The surface covered by this binder is a mostly helical face of a hemerythrin domain-containing protein from Kribbella, where hydrophobic side chains lie beside charged and polar ones and a few loop residues complete the site. The binder is a nanobody of 126 residues. Everything said here about structures and binding comes from computed predictions, and none of it has been measured.

Target sequence: MIKDLIDLVKQDHREVARLFDQLDRYRHRRPMLRPVLSTLLVAHDRAEEDVVYPRARDAGGAAGVGCRQREHLRTEDLLVRLGRADPDDAVFDSILTDLADRADHHFRREETEVLPALRDRLAEDQLVELAEPFIRSREHHFGERPGERRPTDLRRQAANIGLADVADLADNDLADLLRKLADE

Starting nanobody: EVQLVESGGGVVQPGGSLRLSCAASGFTSSYDLMYWYRQAAGIERELIASIFGERVTTYVDSVKGRFTISRDNSENTMYLQMNSLRAEDTGLYYCARWLLLLDDDDDLDDDMVDYWGQGTLVTVSS

Folding the sequences together gives this model.
Amino acid sequence: MIKDLIDLVKQDHREVARLFDQLDRYRHRRPMLRPVLSTLLVAHDRAEEDVVYPRARDAGGAAGVGCRQREHLRTEDLLVRLGRADPDDAVFDSILTDLADRADHHFRREETEVLPALRDRLAEDQLVELAEPFIRSREHHFGERPGERRPTDLRRQAANIGLADVADLADNDLADLLRKLADE
Amino acid sequence: EVQLVESGGGVVQPGGSLRLSCAASGFTSSYDLMYWYRQAAGIERELIASIFGERVTTYVDSVKGRFTISRDNSENTMYLQMNSLRAEDTGLYYCARWLLLLDDDDDLDDDMVDYWGQGTLVTVSS
Repeated sequence: MIKDLIDLVKQDHREVARLFDQLDRYRHRRPMLRPVLSTLLVAHDRAEEDVVYPRARDAGGAAGVGCRQREHLRTEDLLVRLGRADPDDAVFDSILTDLADRADHHFRREETEVLPALRDRLAEDQLVELAEPFIRSREHHFGERPGERRPTDLRRQAANIGLADVADLADNDLADLLRKLADE
Repeated sequence: EVQLVESGGGVVQPGGSLRLSCAASGFTSSYDLMYWYRQAAGIERELIASIFGERVTTYVDSVKGRFTISRDNSENTMYLQMNSLRAEDTGLYYCARWLLLLDDDDDLDDDMVDYWGQGTLVTVSS
């Protein structure tokens, strides 16, 4: 009846994959579809950070979630760079290919490692109940630009990575630390 | 079944304004992409504006600053506010929709359109 949390995450992955295919195959669609891809992927990633990752960490997947969170930071950096590139330039092609490859790897790791761990730990009715918070989080973040993170987003990302002793860091210092971790 | 019904076309003088509506029926979706296309006589249909959700909009250069796409998320209705109309804006205006969440894996349409409306005619004439 109502899709559960895992169904929604997988559906978003298929939608993002389809957008990557369109951007690759149809160069003339890039000006229209680039903002669609950026909006969908940013909102999806934030909703995973808000709803999926904290629960996957609690289910015993802290190291794996940390890796997945770092991947979000890297893909978001690539989305920023894609937004600045000329769609007709070879630099756009290079960034798009890199981003699509990283997103595919990321989605496979989530679907084979993170999401099954949640299914093993949560009853089906709990997974169904998490669908609404996931949808609300996507709606809350809908239209946010890549690279523009609220203080609460920064703190959530830090927690998902497992960073200690960041409560006293100013928001700009925390953003800088997260950027450095994404580069590693 | 999904239907798209345009309205609001008519005859207007250069510099005038029109507001087009597109009523959608027959389904609900979390994510969708809606468009306005126009077709002048003897020319291929051209995309002029798109909206993803309620806030993510794009425009071709020829209409930027003059046209505004919007939608009422709760009423399944999309709008095109057209200001400062010019003779070259004359044509048949279509709304179109791509449902990202349909379970078909096939690329069925090179225009990324699942559904087309029938069109509403806009004539800008001095």

Residues are numbered sequentially along each chain, without an antibody numbering scheme. In the starting design, which is the first baseline, CDR1, CDR2 and nearby framework cover the target's Met32, Pro35, Val36, Thr39, Leu40 and Phe142. CDR3 lies along the more polar stretch from target Gln11 to Arg29.

The first variant has aspartate in place of the binder's Leu33 in CDR1 and glutamate in place of Asp109 in CDR3, and it comes out far behind in the prediction. The leucine rested on target Val36, while Asp109 only grazed target Arg29. The variant has no reliable pose. A charge on a hydrophobic surface is the likelier cause, although the two mutations are not separated.

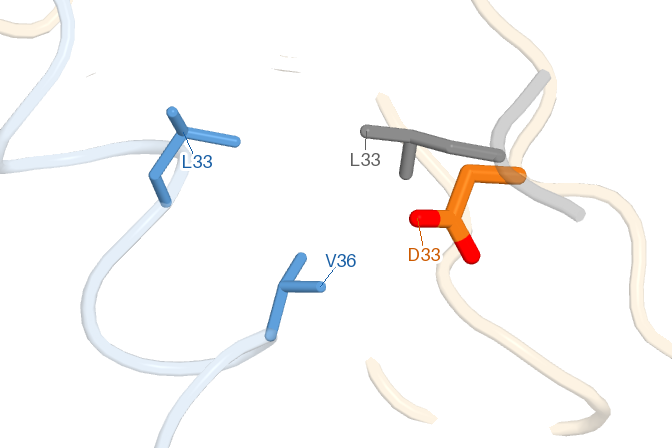
Aspartate (orange) in place of binder Leu33 (gray), overlaid on the baseline pose, with the target's own Leu33 and Val36 in blue. In every panel, a dashed line is a polar contact in that particular model; the text goes by what most predictions agree on, which may be fewer bonds.

With asparagine in place of both Phe52 in CDR2 and Asp107 in CDR3, predicted binding is much weaker. Phe52 lay against target Val36, Thr39 and Phe142, whereas Asp107 hardly reached target Arg18. No convincing complex forms, plausibly because a small amide cannot cover the patch that the ring did.

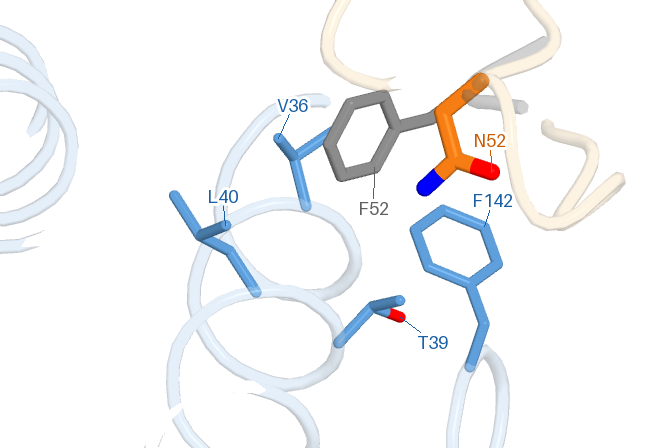
Asparagine in place of Phe52, overlaid on the baseline pose beside target Val36, Thr39, Leu40 and Phe142.

Arginine in place of Tyr31 in CDR1, together with asparagine in place of Asp107, is predicted to boost binding. The tyrosine leaned on target Leu40 and Phe142. The arginine instead forms salt bridges with target Asp12 and Glu15, despite the like charge of target Arg138 nearby. Residue 107 remains marginal, so the salt bridges are the probable, though unproven, source of the gain. Both mutations enter the baseline.

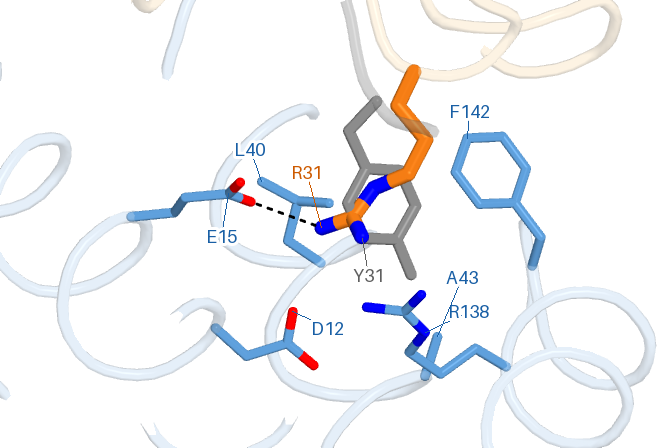
Arginine in place of Tyr31, with target Asp12, Glu15, Leu40, Arg138 and Phe142.

A variant with aspartate in place of Arg31 and methionine in place of both Gly53 and Thr58 in CDR2 is a far poorer predicted binder. It cannot be placed on the target with confidence. Aspartate would face the two acidic residues that arginine paired with, which suggests repulsion. Gly53 only skimmed target Phe142, as Thr58 did target Pro31 and Pro35, but the added bulk may also contribute.

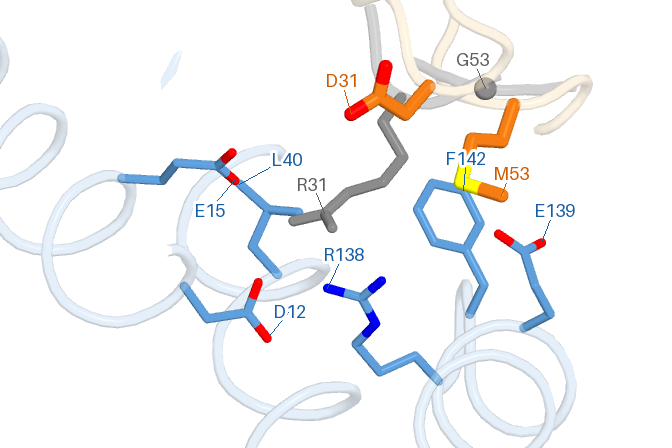
Aspartate in place of Arg31 and methionine in place of Gly53, overlaid on the baseline pose near target Asp12, Glu15, Arg138 and Phe142.

Glutamine in place of Trp98 in CDR3, with glutamate in place of Asp109, gives weaker predicted binding. The broad indole covered target Leu19, Gln22 and Leu33, while glutamine merely brushes target Arg29. In this baseline Asp109 forms a salt bridge with target Arg18, which glutamate fails to keep despite its identical charge. Either loss could matter.

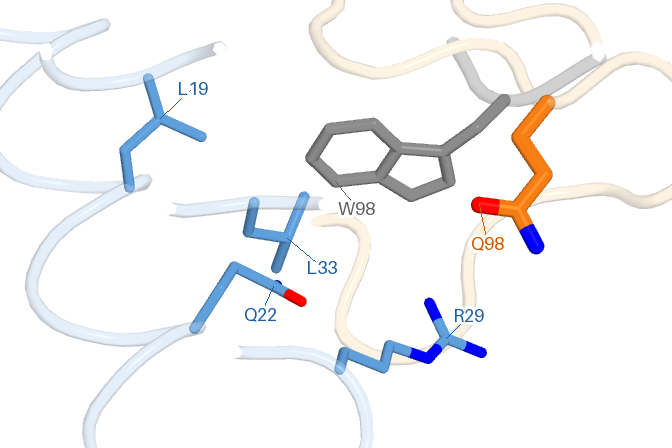
Glutamine in place of Trp98, with target Leu19, Gln22, Arg29 and Leu33.

Isoleucine in place of Phe52, on its own, is predicted to diminish binding sharply. The ring spanned target Val36, Thr39, Leu40 and Phe142, and without it no dependable pose emerges. Since isoleucine is also hydrophobic, the position appears to need the reach and flat face of phenylalanine.

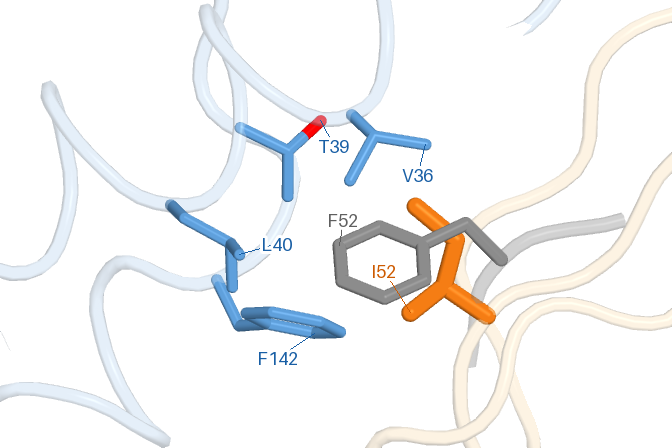
Isoleucine in place of Phe52, with target Val36, Thr39, Leu40 and Phe142.

Tryptophan in place of Val56 in CDR2 comes out far behind in the prediction. Valine made a compact contact with target Thr39, and the variant's pose is uncertain. There may simply be too little room for an indole.

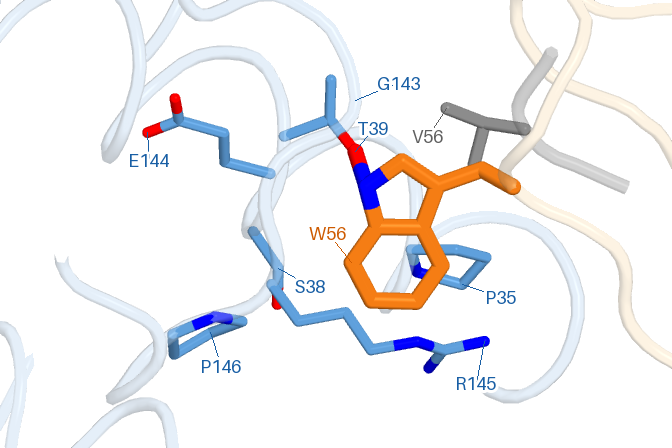
Tryptophan in place of Val56, with target Pro35, Ser38, Thr39 and the stretch from Gly143 to Pro146.

Combining tryptophan in place of binder Leu33, threonine in place of Arg55 in CDR2 and alanine in place of Leu102 in CDR3 makes predicted binding much weaker. The binder's Leu33 sat on target Met32 and Val36, Arg55 hydrogen-bonded to the backbone of target Phe142, and Leu102 touched target Glu15. With no trustworthy pose, crowding by the tryptophan cannot be distinguished from the cost of the two shorter side chains.

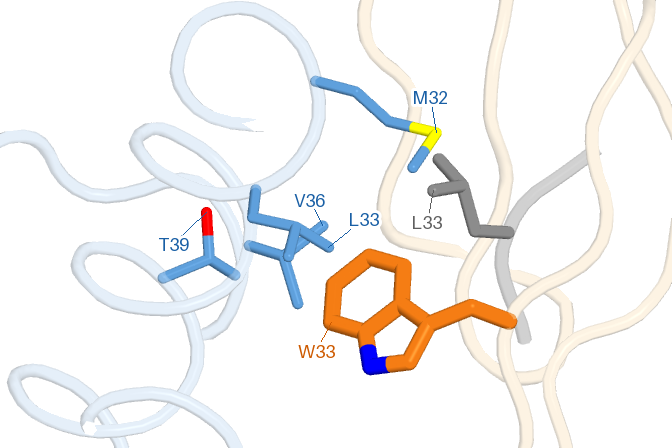
Tryptophan in place of binder Leu33, with target Met32, Leu33, Val36 and Thr39.

Phenylalanine in place of Thr58 yields a far better predicted binder. Threonine scarcely reached target Pro31 and Pro35, whereas the ring settles against target Pro31 and Met32. Proline rings and methionine side chains are good partners for an aromatic face, so added nonpolar packing probably explains the gain. The mutation joins the baseline.

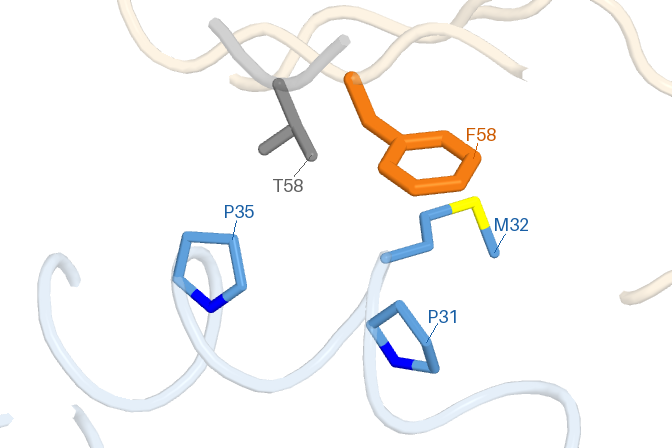
Phenylalanine in place of Thr58, with target Pro31, Met32 and Pro35.

With asparagine in place of Arg31, lysine in place of Arg55 and aspartate in place of Asn107, the design comes out ahead in the prediction. Asn31 gives up the salt bridges but lies against target Glu15 and hydrogen-bonds to it, including through the backbone. Being neutral, it may also relieve repulsion from target Arg138. Lys55 trades a hydrogen bond for packing against target Phe142, and residue 107 has no lasting contact in either form. Nearby, binder Ser29 gains a backbone hydrogen bond to target Gln11. The credit cannot be divided, and all three mutations are carried forward.

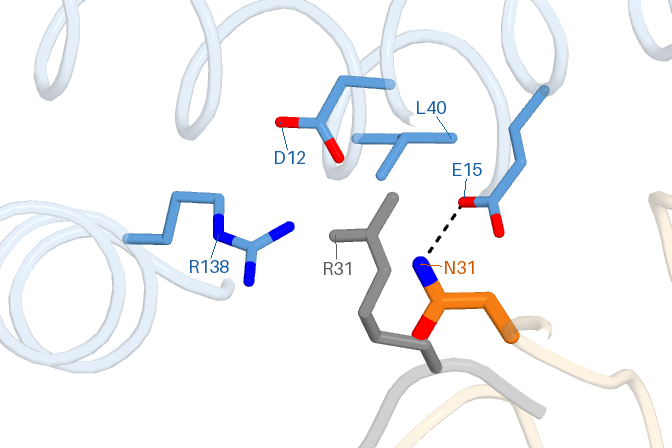
Asparagine in place of Arg31, with target Asp12, Glu15, Leu40 and Arg138.

Leucine in place of Glu54 in CDR2, with tryptophan in place of Leu100 and tyrosine in place of Leu108 in CDR3, is predicted to diminish binding greatly. Leu100 rested on target Glu15 and Leu19, whereas tryptophan lies against target Arg18, Leu19 and Leu40. Of the two formerly marginal positions, Tyr108 meets target Arg18 and Leu54 finds no stable partner. Binder Ser29 and Asn31 lose their backbone hydrogen bonds, suggesting that extra bulk in CDR3 unsettles CDR1.

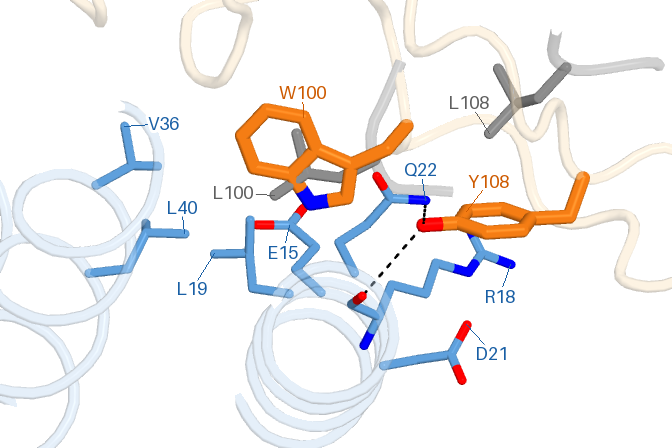
Tryptophan in place of Leu100 and tyrosine in place of Leu108, with target Glu15, Arg18, Leu19, Gln22 and Leu40.

Lysine in place of binder Leu33, paired with isoleucine in place of Val56, makes a much poorer predicted binder. The nanobody adopts a different pose. Where leucine touched target Met32, lysine forms salt bridges with target Asp12 and Glu15, close to target Arg138. Ile56 keeps target Phe142 but loses valine's contacts with target Pro35, Val36 and Thr39. New salt bridges apparently do not make up for abandoning the original fit.

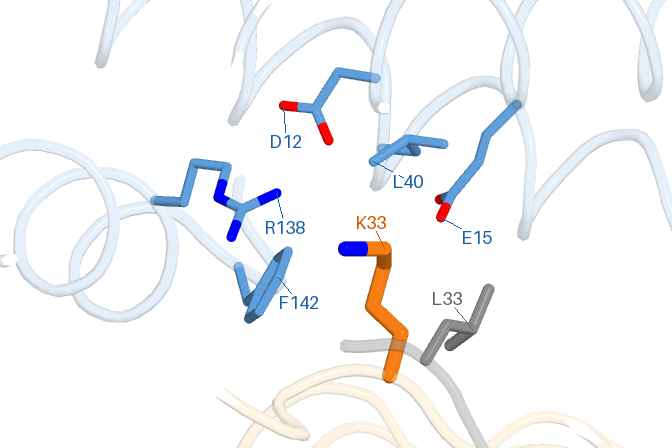
Lysine in place of binder Leu33, with the baseline overlaid on the new pose near target Asp12, Glu15, Leu40 and Arg138.

When methionine stands in place of Trp98, predicted binding is far weaker. Tryptophan bridged target Arg18, Leu19 and Gln22, and methionine retains only Gln22. The backbone hydrogen bonds of binder Ser29 and Asn31 also disappear, so the rigid indole may help to seat the loops as well as cover surface.

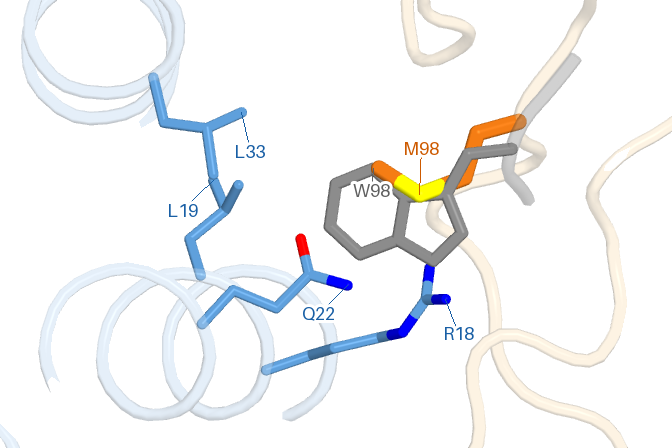
Methionine in place of Trp98, with target Arg18, Leu19, Gln22 and Leu33.

Tyrosine in place of Asn31, which restores the starting residue, falls far behind in the prediction. The ring contacts target Leu40 and Arg138 and hydrogen-bonds to the latter, but the bonds to target Glu15 are gone, as is the one between binder Ser29 and target Gln11. This single mutation supports the inference that position 31 serves best as a polar partner for Glu15.

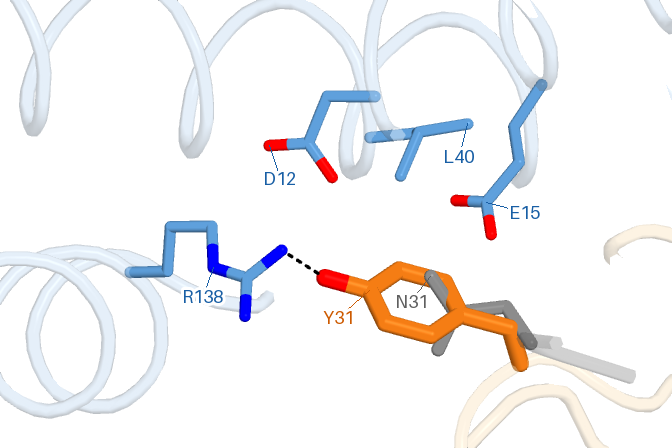
Tyrosine in place of Asn31, with target Asp12, Glu15, Leu40 and Arg138.

A variant carrying aspartate in place of Phe58, methionine in place of Trp98 and phenylalanine in place of Leu108 has much weaker predicted binding. The pose shifts, and Asp58 only grazes target Pro31, where the ring covered both Pro31 and Met32. Met98 moves to target Arg29 and Leu33, residue 108 stays peripheral, and CDR1 loses its hydrogen bonds to target Gln11 and Glu15. Methionine at 98 is already costly alone, so the share of the other mutations is unknown.

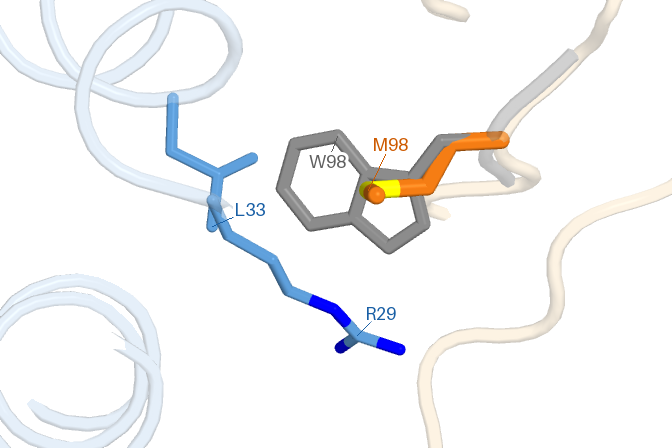
Methionine in place of Trp98, with the baseline overlaid on the new pose near target Arg29 and Leu33.

Phenylalanine in place of Met112 in CDR3 is predicted to diminish binding. Methionine fitted among target Gln22, Tyr26, Arg29 and Leu33, but the ring reaches only Tyr26 and Arg29. The binder's framework residues Tyr37 and Leu47 also lose their contacts with target Arg29. A flexible chain seems to follow this surface better than a rigid ring.

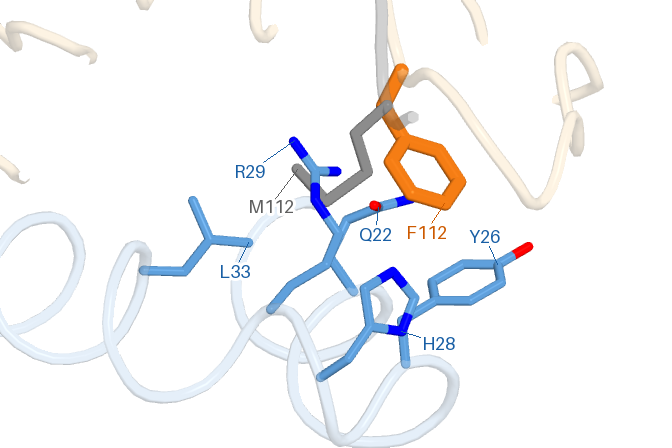
Phenylalanine in place of Met112, with target Gln22, Tyr26, Arg29 and Leu33.

The best design of the series has asparagine in place of the starting Tyr31, lysine in place of Arg55 and phenylalanine in place of Thr58. It is a far better predicted binder than the start, and its interface is modelled with confidence.

Final nanobody: EVQLVESGGGVVQPGGSLRLSCAASGFTSSNDLMYWYRQAAGIERELIASIFGEKVTFYVDSVKGRFTISRDNSENTMYLQMNSLRAEDTGLYYCARWLLLLDDDDDLDDDMVDYWGQGTLVTVSS

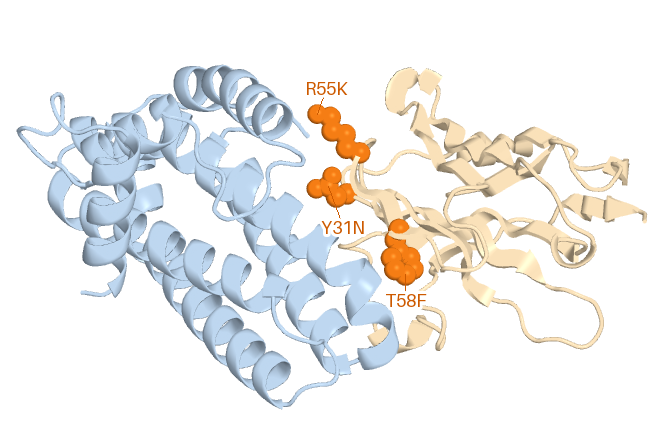
The whole final complex, with the target in pale blue, the binder in pale orange and the side chains that differ from the start as orange spheres.

Against this target, the predictions favor closely fitted nonpolar side chains bordered by hydrogen bonds. Three aromatic binder residues carry much of the interface: Phe52 over target Val36, Leu40 and Phe142, Phe58 over target Pro31 and Met32, and Trp98 along target Arg18, Leu19 and Gln22. Binder position 31 does best with a small, neutral partner for target Glu15, and position 112 with flexible methionine. Valine is favored over tryptophan at 56. Leucine is worth keeping at binder positions 33 and 100, although that evidence, like the case for Lys55, comes only from combined mutations.

The predictions disfavor replacing the aromatic rings, even with hydrophobic isoleucine or methionine, and adding bulk where a smaller side chain already fits. Less certainly, they disfavor charge at binder positions 33 and 58 and an acid at 31. They also caution against accepting new contacts at the price of the CDR1 hydrogen bonds to target Gln11 and Glu15.